Editing a nanobody against acyl-CoA-binding protein

The target is acyl-CoA-binding protein from Flavobacteriaceae: MGEENNEKFAKAYEMASNTNQQFPPDILLHFYALYKRATEKNGFYIPPSSNGDLRGAFKMNALVQVKELSKDEAERRYIELVEKHIGKIAD

The starting nanobody, numbered sequentially along its chain: QLQLVESGGGLVQAGGSMRLSCAASGTLDVDSMGWHRQAPGKQRELVAKIDSVGTDYDDSVKGRFTISRDNTKNTVYLQMNSLKVEDTAVYYCAAGWDEEVRIHYWGQGTQVTVSS

Predicted complex (target, then binder):
């Protein structure tokens, strides 16, 4: 189960890395948050933003939205996001 | 629609310097800008990035390259000093939320050629 998702996740990441499509910043932010959750190591940390940079706050909030997902769930949702916006991933 | 336009590339002798510029059209609503490069026969690799946390560089360019950003012009720069033949590549500007995620807005690229 986990290994099959991992292989499909790697293909999804490669597709996302090679696309020429442009997406709104909020869609890019969703890709960011799911990717970071799916690939986190040594626990998932969301450092607080103390300096008030608006973009840093957006990144923090996006990570909070996905922190309750397991890594496997984040992988699956990342795959779904790639298929929704970019294209179907070959098995 | 964000468009990234690179400029400043060209031919330079080893040991020389060159400055690349990348201007974003429209509002830049993402956190990270950076430079990637692709040498002949190699994969595109991150060279330098700048975001709200700070800057970071590939080890091969530390101490020689400096990335900087002018937020008033939505422009990022790469100052390249002490250039080596190995720095020869097409340099691409990228913008997104994090360079590791690798889903970005991309520029068209500018050629940098370092001759010995």
């Amino acid at each position: 189960m986990g290994e099959e998702n991992n292989e499909k996740f790697a293909k999804a990441y490669e597709m996302a890395s090679n696309t020429n499509q442009q997406f709104p910043p909020d869609i890019l932010l969703h890709f960011y948050a799911l990717y970071k959750r799916a690939t986190e190591k040594n626990g998932f940390y969301i450092p607080p933003s103390s300096n008030g940079d608006l973009r840093g706050a957006f990144k923090m909030n996006a990570l909070v939205q996905v922190k309750e997902l397991s890594k496997d769930e984040a992988e699956r949702r990342y795959i779904e996001l790639v298929e929704k916006h970019i294209g179907k991933i070959a098995d | 629609q964000l468009q990234l336009v690179e400029s400043g590339g060209g031919l330079v002798q080893a040991g020389g310097s060159m400055r690349l510029s990348c201007a974003a059209s429209g509002t830049l609503d993402v956190d990270s800008m950076g430079w990637h490069r692709q040498a002949p026969g190699k994969q595109r690799e991150l060279v330098a990035k700048i975001d709200s946390v700070g800057t970071d560089y590939d080890d091969s360019v530390k101490g020689r390259f400096t990335i900087s950003r002018d937020n008033t012009k939505n422009t990022v720069y790469l100052q390249m000093n002490s250039l080596k033949v190995e720095d020869t590549a097409v340099y691409y500007c990228a913008a997104g939320w994090d360079e590791e995620v690798r889903i970005h807005y991309w520029g068209q690229g500018t050629q940098v050629t370092v001759s010995s």

Every structure and change in binding described here is a computed prediction, not a measurement.

1. The first edit is V30P, in the binder's CDR1, where the Val30 backbone hydrogen-bonds to target Arg55. Predicted affinity is lower, so the starting design remains the running best. No reliable pose emerges; proline, rigid and lacking an amide hydrogen, may distort this stretch of backbone.

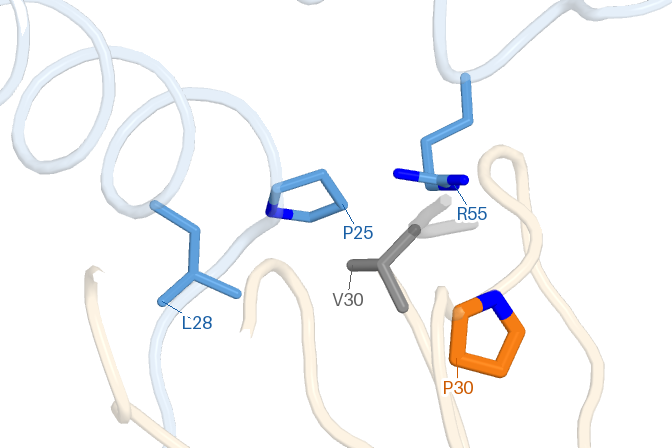
V30P near target Pro25, Leu28 and Arg55, with the old side chain gray, the new one orange and target residues blue. Here and below, any dashes link polar atoms that lie close in one sampled model; some don't hold up in repeat predictions, and the text doesn't count them.

2. R102L changes a CDR3 arginine that hydrogen-bonds to target Tyr13 and lies against Tyr13 and Ser17. The calculation strongly disfavors it. The model cannot place the variant with confidence, perhaps because leucine has neither the reach nor the polar tip to engage these hydroxyl-bearing residues.

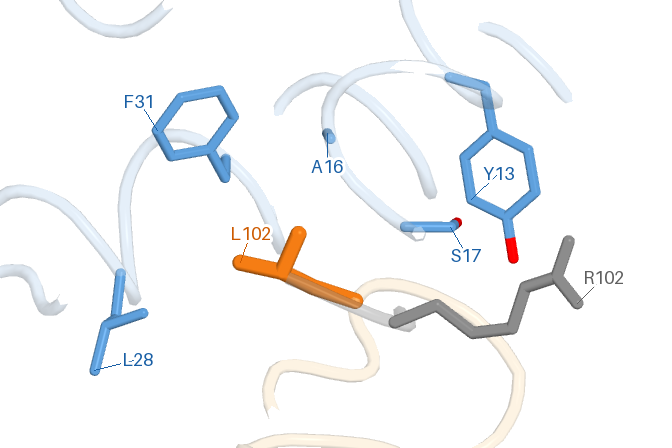
R102L with target Tyr13, Ala16 and Ser17.

3. D31N/S52Y alters two binder loops. In CDR1, Asp31 rests against target Arg55 and forms a salt bridge with Lys59, though it is near the like-charged Asp53; in CDR2, Ser52 grazes target Asp53 and Gly56. The pair is predicted to be harmful. Its pose is uncertain, but losing the salt bridge or adding tyrosine's bulk could outweigh any relief of repulsion.

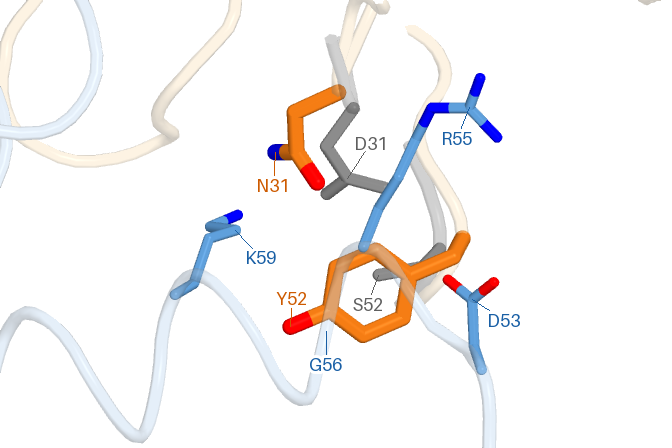
D31N/S52Y laid onto the earlier pose, with target Asp53, Arg55, Gly56 and Lys59.

4. S52D/Y105V edits the same peripheral serine and CDR3's Tyr105, which touches target Gln22 and Leu28 and hydrogen-bonds to the Phe23 backbone. By the model, binding is less likely. The new contacts are unresolved. Valine cannot supply tyrosine's ring or hydroxyl, and the added aspartate might repel target Asp53.

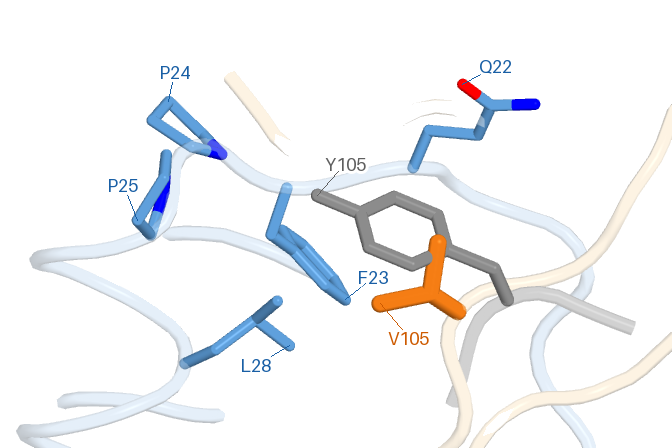
Y105V with target Gln22, Phe23 and Leu28.

5. V30D/D98E changes binder Val30, with its backbone bond to target Arg55, and CDR3's Asp98, which sits against target Tyr32 and forms a salt bridge with Lys36. Predicted affinity is much lower, and no dependable pose is found. Adding negative charge near this basic patch is apparently not enough, though either edit could be responsible.

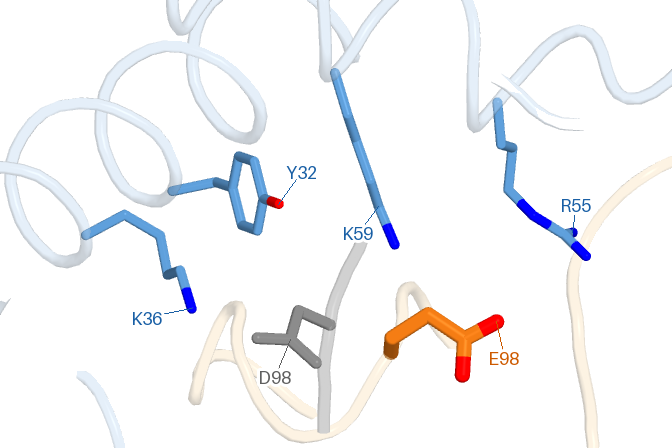
D98E with target Tyr32, Lys36, Arg55 and Lys59.

6. D98H alone replaces the binder aspartate that meets target Tyr32 and Lys36. It is predicted to be very harmful. The complex is poorly defined, but a larger, mostly neutral ring is plausibly a bad substitute for a carboxylate beside lysine.

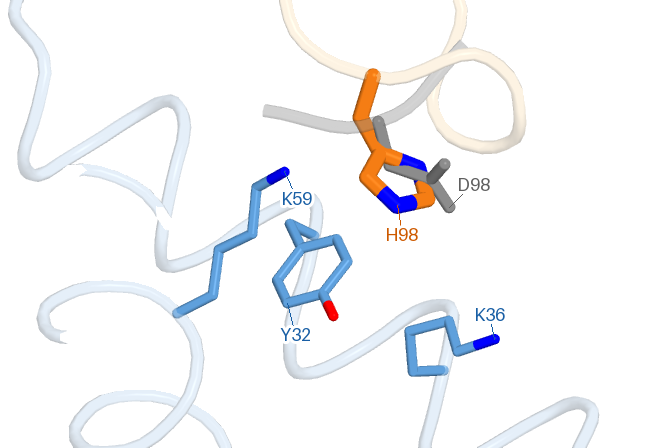
D98H with target Tyr32, Lys36 and Lys59.

7. L28V shortens the binder's Leu28, a CDR1 residue whose backbone hydrogen-bonds to target Arg55. The edit is disfavored by the calculation and leaves the binding geometry uncertain. A backbone contact does not explain this side-chain preference, although beta-branching might alter the loop.

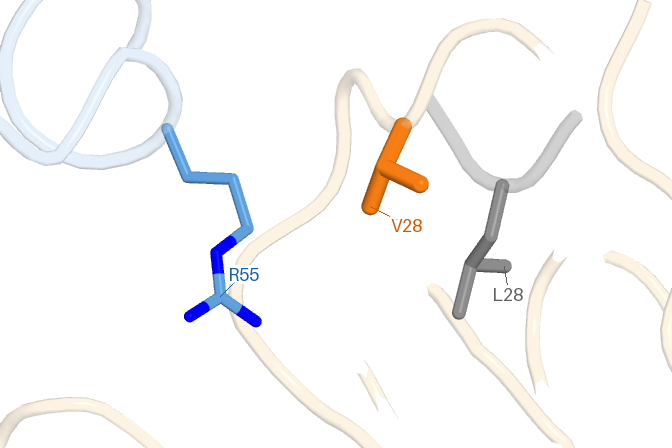
L28V with target Arg55.

8. I103L changes a CDR3 isoleucine nestled against target Phe23, Leu28 and Phe31. It is predicted to be harmless but brings no clear gain, so it is not kept. Leucine retains those neighbors and also reaches target Ala16, suggesting that this nonpolar patch accepts either isomer.

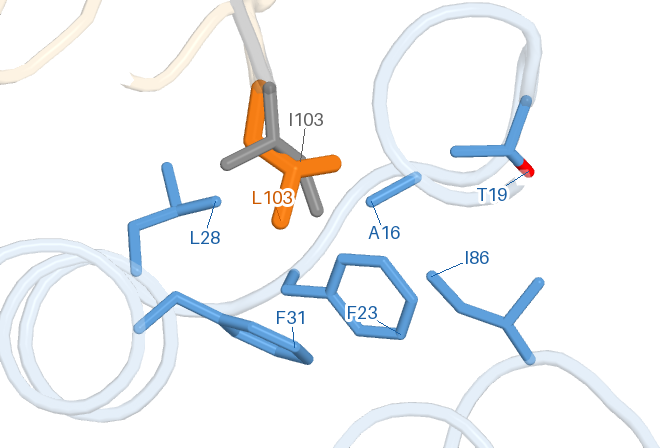
I103L with target Ala16, Phe23, Leu28 and Phe31.

9. D31Y/D98F puts aromatic rings in place of the binder aspartates paired with target Lys59 and Lys36, respectively. The model makes this variant far less likely to bind and offers no trustworthy pose. Lost charge pairing is a likely cause, but the two edits cannot be separated.

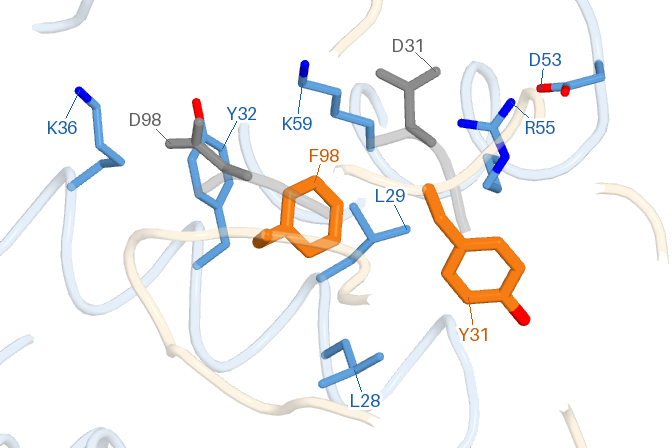
D31Y/D98F with target Tyr32, Lys36, Arg55 and Lys59.

10. E100W changes CDR3's Glu100, which forms a salt bridge with target Lys36, leans on Tyr35 and hydrogen-bonds through its backbone to Tyr13. Predicted affinity is much lower. No clear pose results; tryptophan removes the charge and may also be too bulky here.

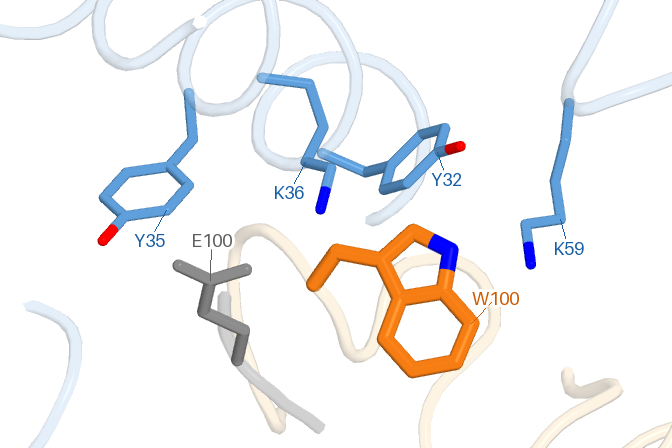
E100W laid onto the earlier pose, with target Tyr32, Tyr35 and Lys36.

11. D98N turns the binder carboxylate beside target Tyr32 and Lys36 into an amide. The calculation disfavors it, though less than histidine in step 6. The pose is unreliable, but since asparagine nearly preserves the shape, the charge itself probably matters.

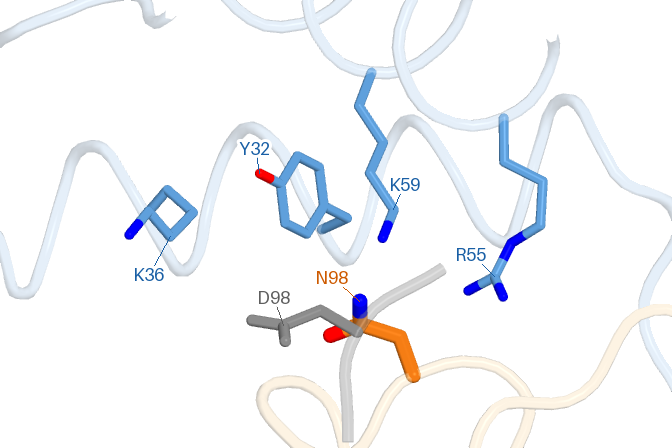
D98N with target Tyr32, Lys36, Arg55 and Lys59.

12. S52A removes the hydroxyl of the CDR2 serine that skims target Asp53 and Gly56. Predicted affinity is about the same, and the starting design is still the running best. Alanine makes no lasting contact, so the hydroxyl seems dispensable. In CDR1, backbone bonding to target Arg55 passes from binder Leu28 and Val30 to Asp29, which leaves target Pro25 and approaches Asp53.

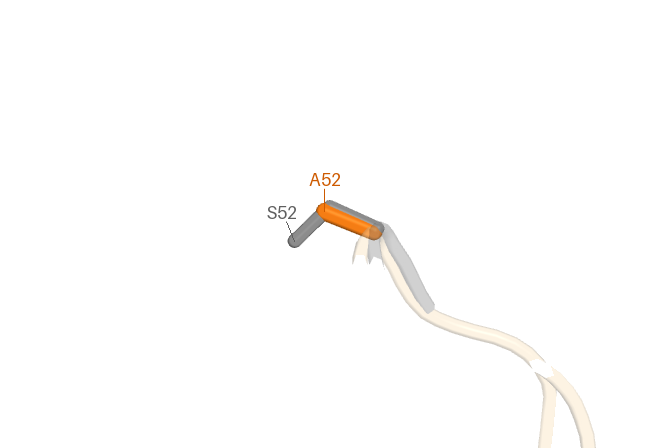
S52A, with the old binder laid onto the new pose and no target residue close enough to draw.

13. M33I/H104Y changes binder Met33 in CDR1 and His104 in CDR3, neither of which steadily contacts the target. The pair is favored by the calculation and becomes the running best. Ile33 makes no steady contact either, and Tyr104 only brushes target Ser17 and Thr19. Elsewhere, target Arg55 gains a salt bridge from binder Asp31 and a backbone hydrogen bond from Trp97, while losing its bonds to binder Leu28 and Val30. Binder Asp98 settles against target Lys59, and binder Asp29 leaves target Pro25. The benefit may come from rearranged loops, and neither edit can be credited alone.

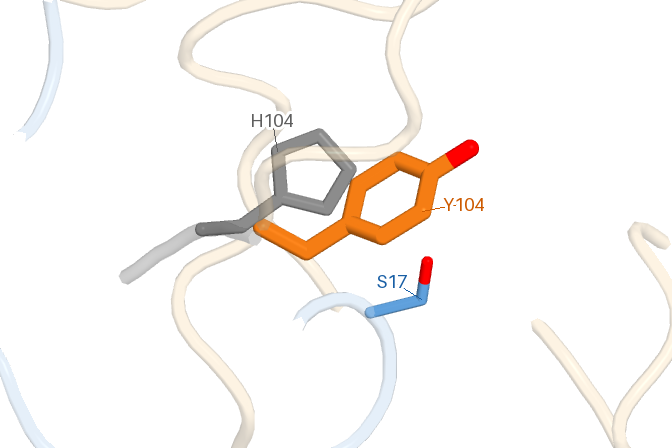
H104Y with target Ser17.

14. E100F/Y105R is made on this new running best, where binder Glu100 pairs with target Lys36 and binder Tyr105 lies against target Gln22. The combination is predicted to be very harmful, with no convincing pose. As in step 10, an aromatic ring at position 100 gives up a salt bridge, though the arginine may contribute too.

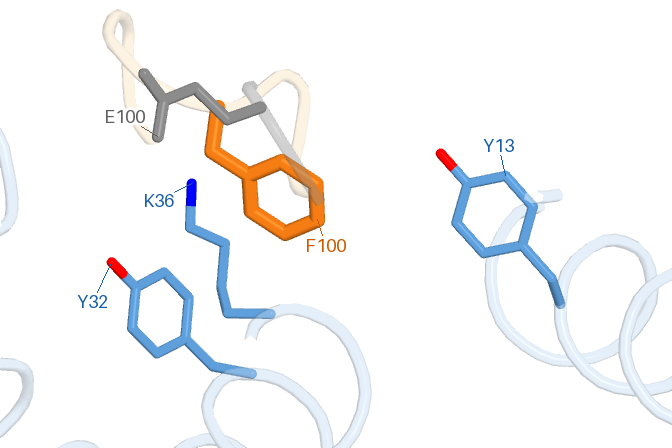
E100F laid onto the earlier pose, with target Tyr13, Tyr32 and Lys36.

15. Y104E/Y105T replaces adjacent CDR3 tyrosines, the first lightly touching target Ser17 and Thr19, the second resting on Gln22. Binding is far less likely, by the model. The variant cannot be placed reliably; one or both rings may support the loop more than their modest contacts suggest.

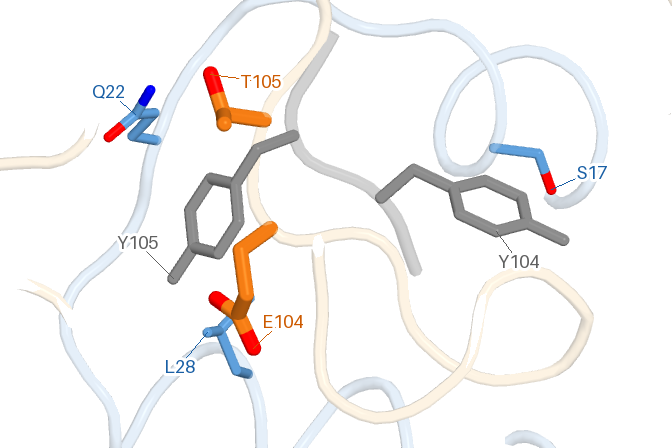
Y104E/Y105T laid onto the earlier pose, with target Ser17, Gln22 and Leu28.

16. D31H/D98L edits binder Asp31, now salt-bridged to target Arg55 and Lys59, and binder Asp98, now paired with Lys59 and touching Tyr32. Predicted affinity is lower. The pose shifts: His31 only grazes Arg55, Leu98 contacts target Leu28, Leu29, Tyr32, Arg55 and Lys59, and binder Trp97 trades target Tyr32 and Lys59 for Pro25 and Phe58. The new nonpolar packing apparently does not repay the lost salt bridges.

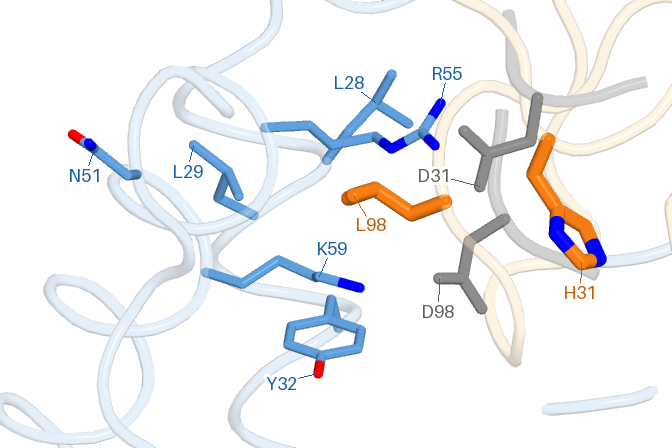
D31H/D98L with target Leu28, Leu29, Tyr32, Arg55 and Lys59.

17. V30I/R102L enlarges binder Val30, now only just reaching target Arg55, and replaces binder Arg102, which lies on target Tyr13 and bonds through its backbone to Ser17. The calculation strongly disfavors the pair and leaves its contacts undefined. R102L did similarly alone in step 2, so it may suffice to explain this.

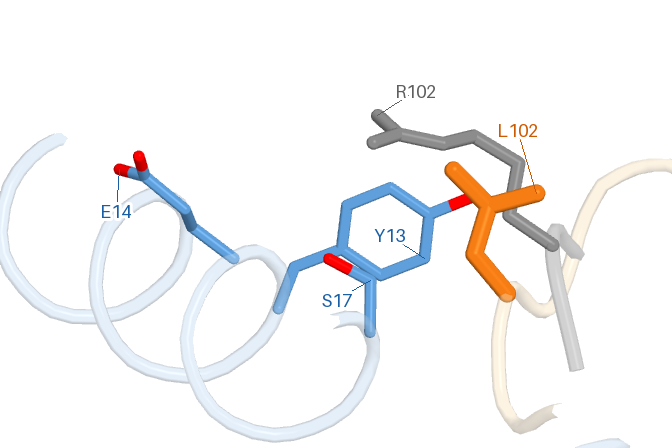
R102L with target Tyr13, Glu14 and Ser17.

18. E100D shortens the binder glutamate that forms a salt bridge with target Lys36. The edit is predicted to be harmful. Yet Asp100 keeps the bridge, touches target Tyr35 and makes a backbone hydrogen bond to Tyr13. Binder Val101 loses target Lys36, binder Asp98 loses its packing against Lys59, and binder Ile103 moves from target Tyr32 to Phe23, Leu28 and Phe31. The shorter side chain may pull CDR3 into a less favorable position.

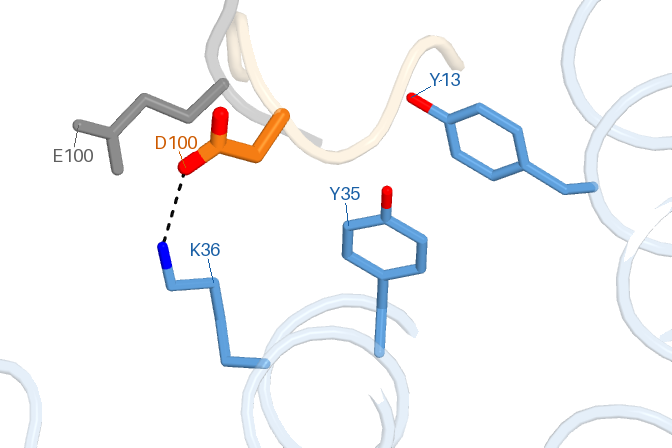
E100D with target Tyr13, Tyr35 and Lys36.

19. G96A adds a methyl group to CDR3's Gly96, which has no persistent target contact. Predicted affinity is higher, and the edit joins the running best. Ala96 has no such contact either, so direct interactions do not explain the gain. Alanine may restrict the backbone next to binder Trp97 and Asp98, steadying them for binding.

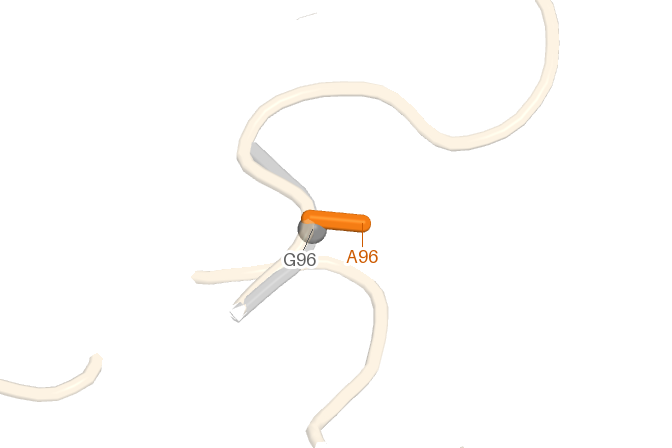
G96A, with no target residue close enough to draw.

The best design overall carries M33I/G96A/H104Y: QLQLVESGGGLVQAGGSMRLSCAASGTLDVDSIGWHRQAPGKQRELVAKIDSVGTDYDDSVKGRFTISRDNTKNTVYLQMNSLKVEDTAVYYCAAAWDEEVRIYYWGQGTQVTVSS

Its predicted affinity is much higher than the starting design's, although the modelled interface is only moderately confident.

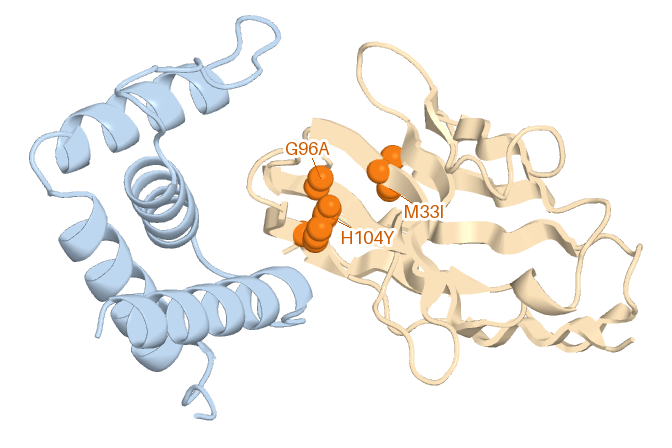
The final complex, with the target pale blue, the binder pale orange and the side chains changed by M33I/G96A/H104Y as orange spheres.

Against this target, the predictions favor acidic side chains facing the basic residues of its helices. In the final model, binder Asp29 and Asp31 pair with target Arg55, Asp98 with Lys59, and Glu100 with Lys36. Single edits support aspartate at position 98 and the full length of glutamate at 100; the case for the CDR1 acids is less direct.

CDR3 also supplies most of the packing. Its Trp97 lies against target Leu28, Leu29, Tyr32, Arg55 and Lys59, and its Val101 against target Tyr32, Tyr35 and Lys36, though neither position is varied. The model prefers arginine to leucine at binder position 102, beside target Tyr13 and Ser17, and accepts isoleucine or leucine at 103 in the starting design. Binder Leu2 and Tyr105 meet target Gln22, while framework Trp106 meets target Ser17 and Asn18.

The predicted gains come from positions with little or no target contact, probably through loop shape: alanine at 96, and isoleucine at 33 together with tyrosine at 104. The calculations argue against neutral or bulky replacements for Asp98 and Glu100, against valine at 28 or proline at 30 in CDR1, and against removing both tyrosines at 104 and 105.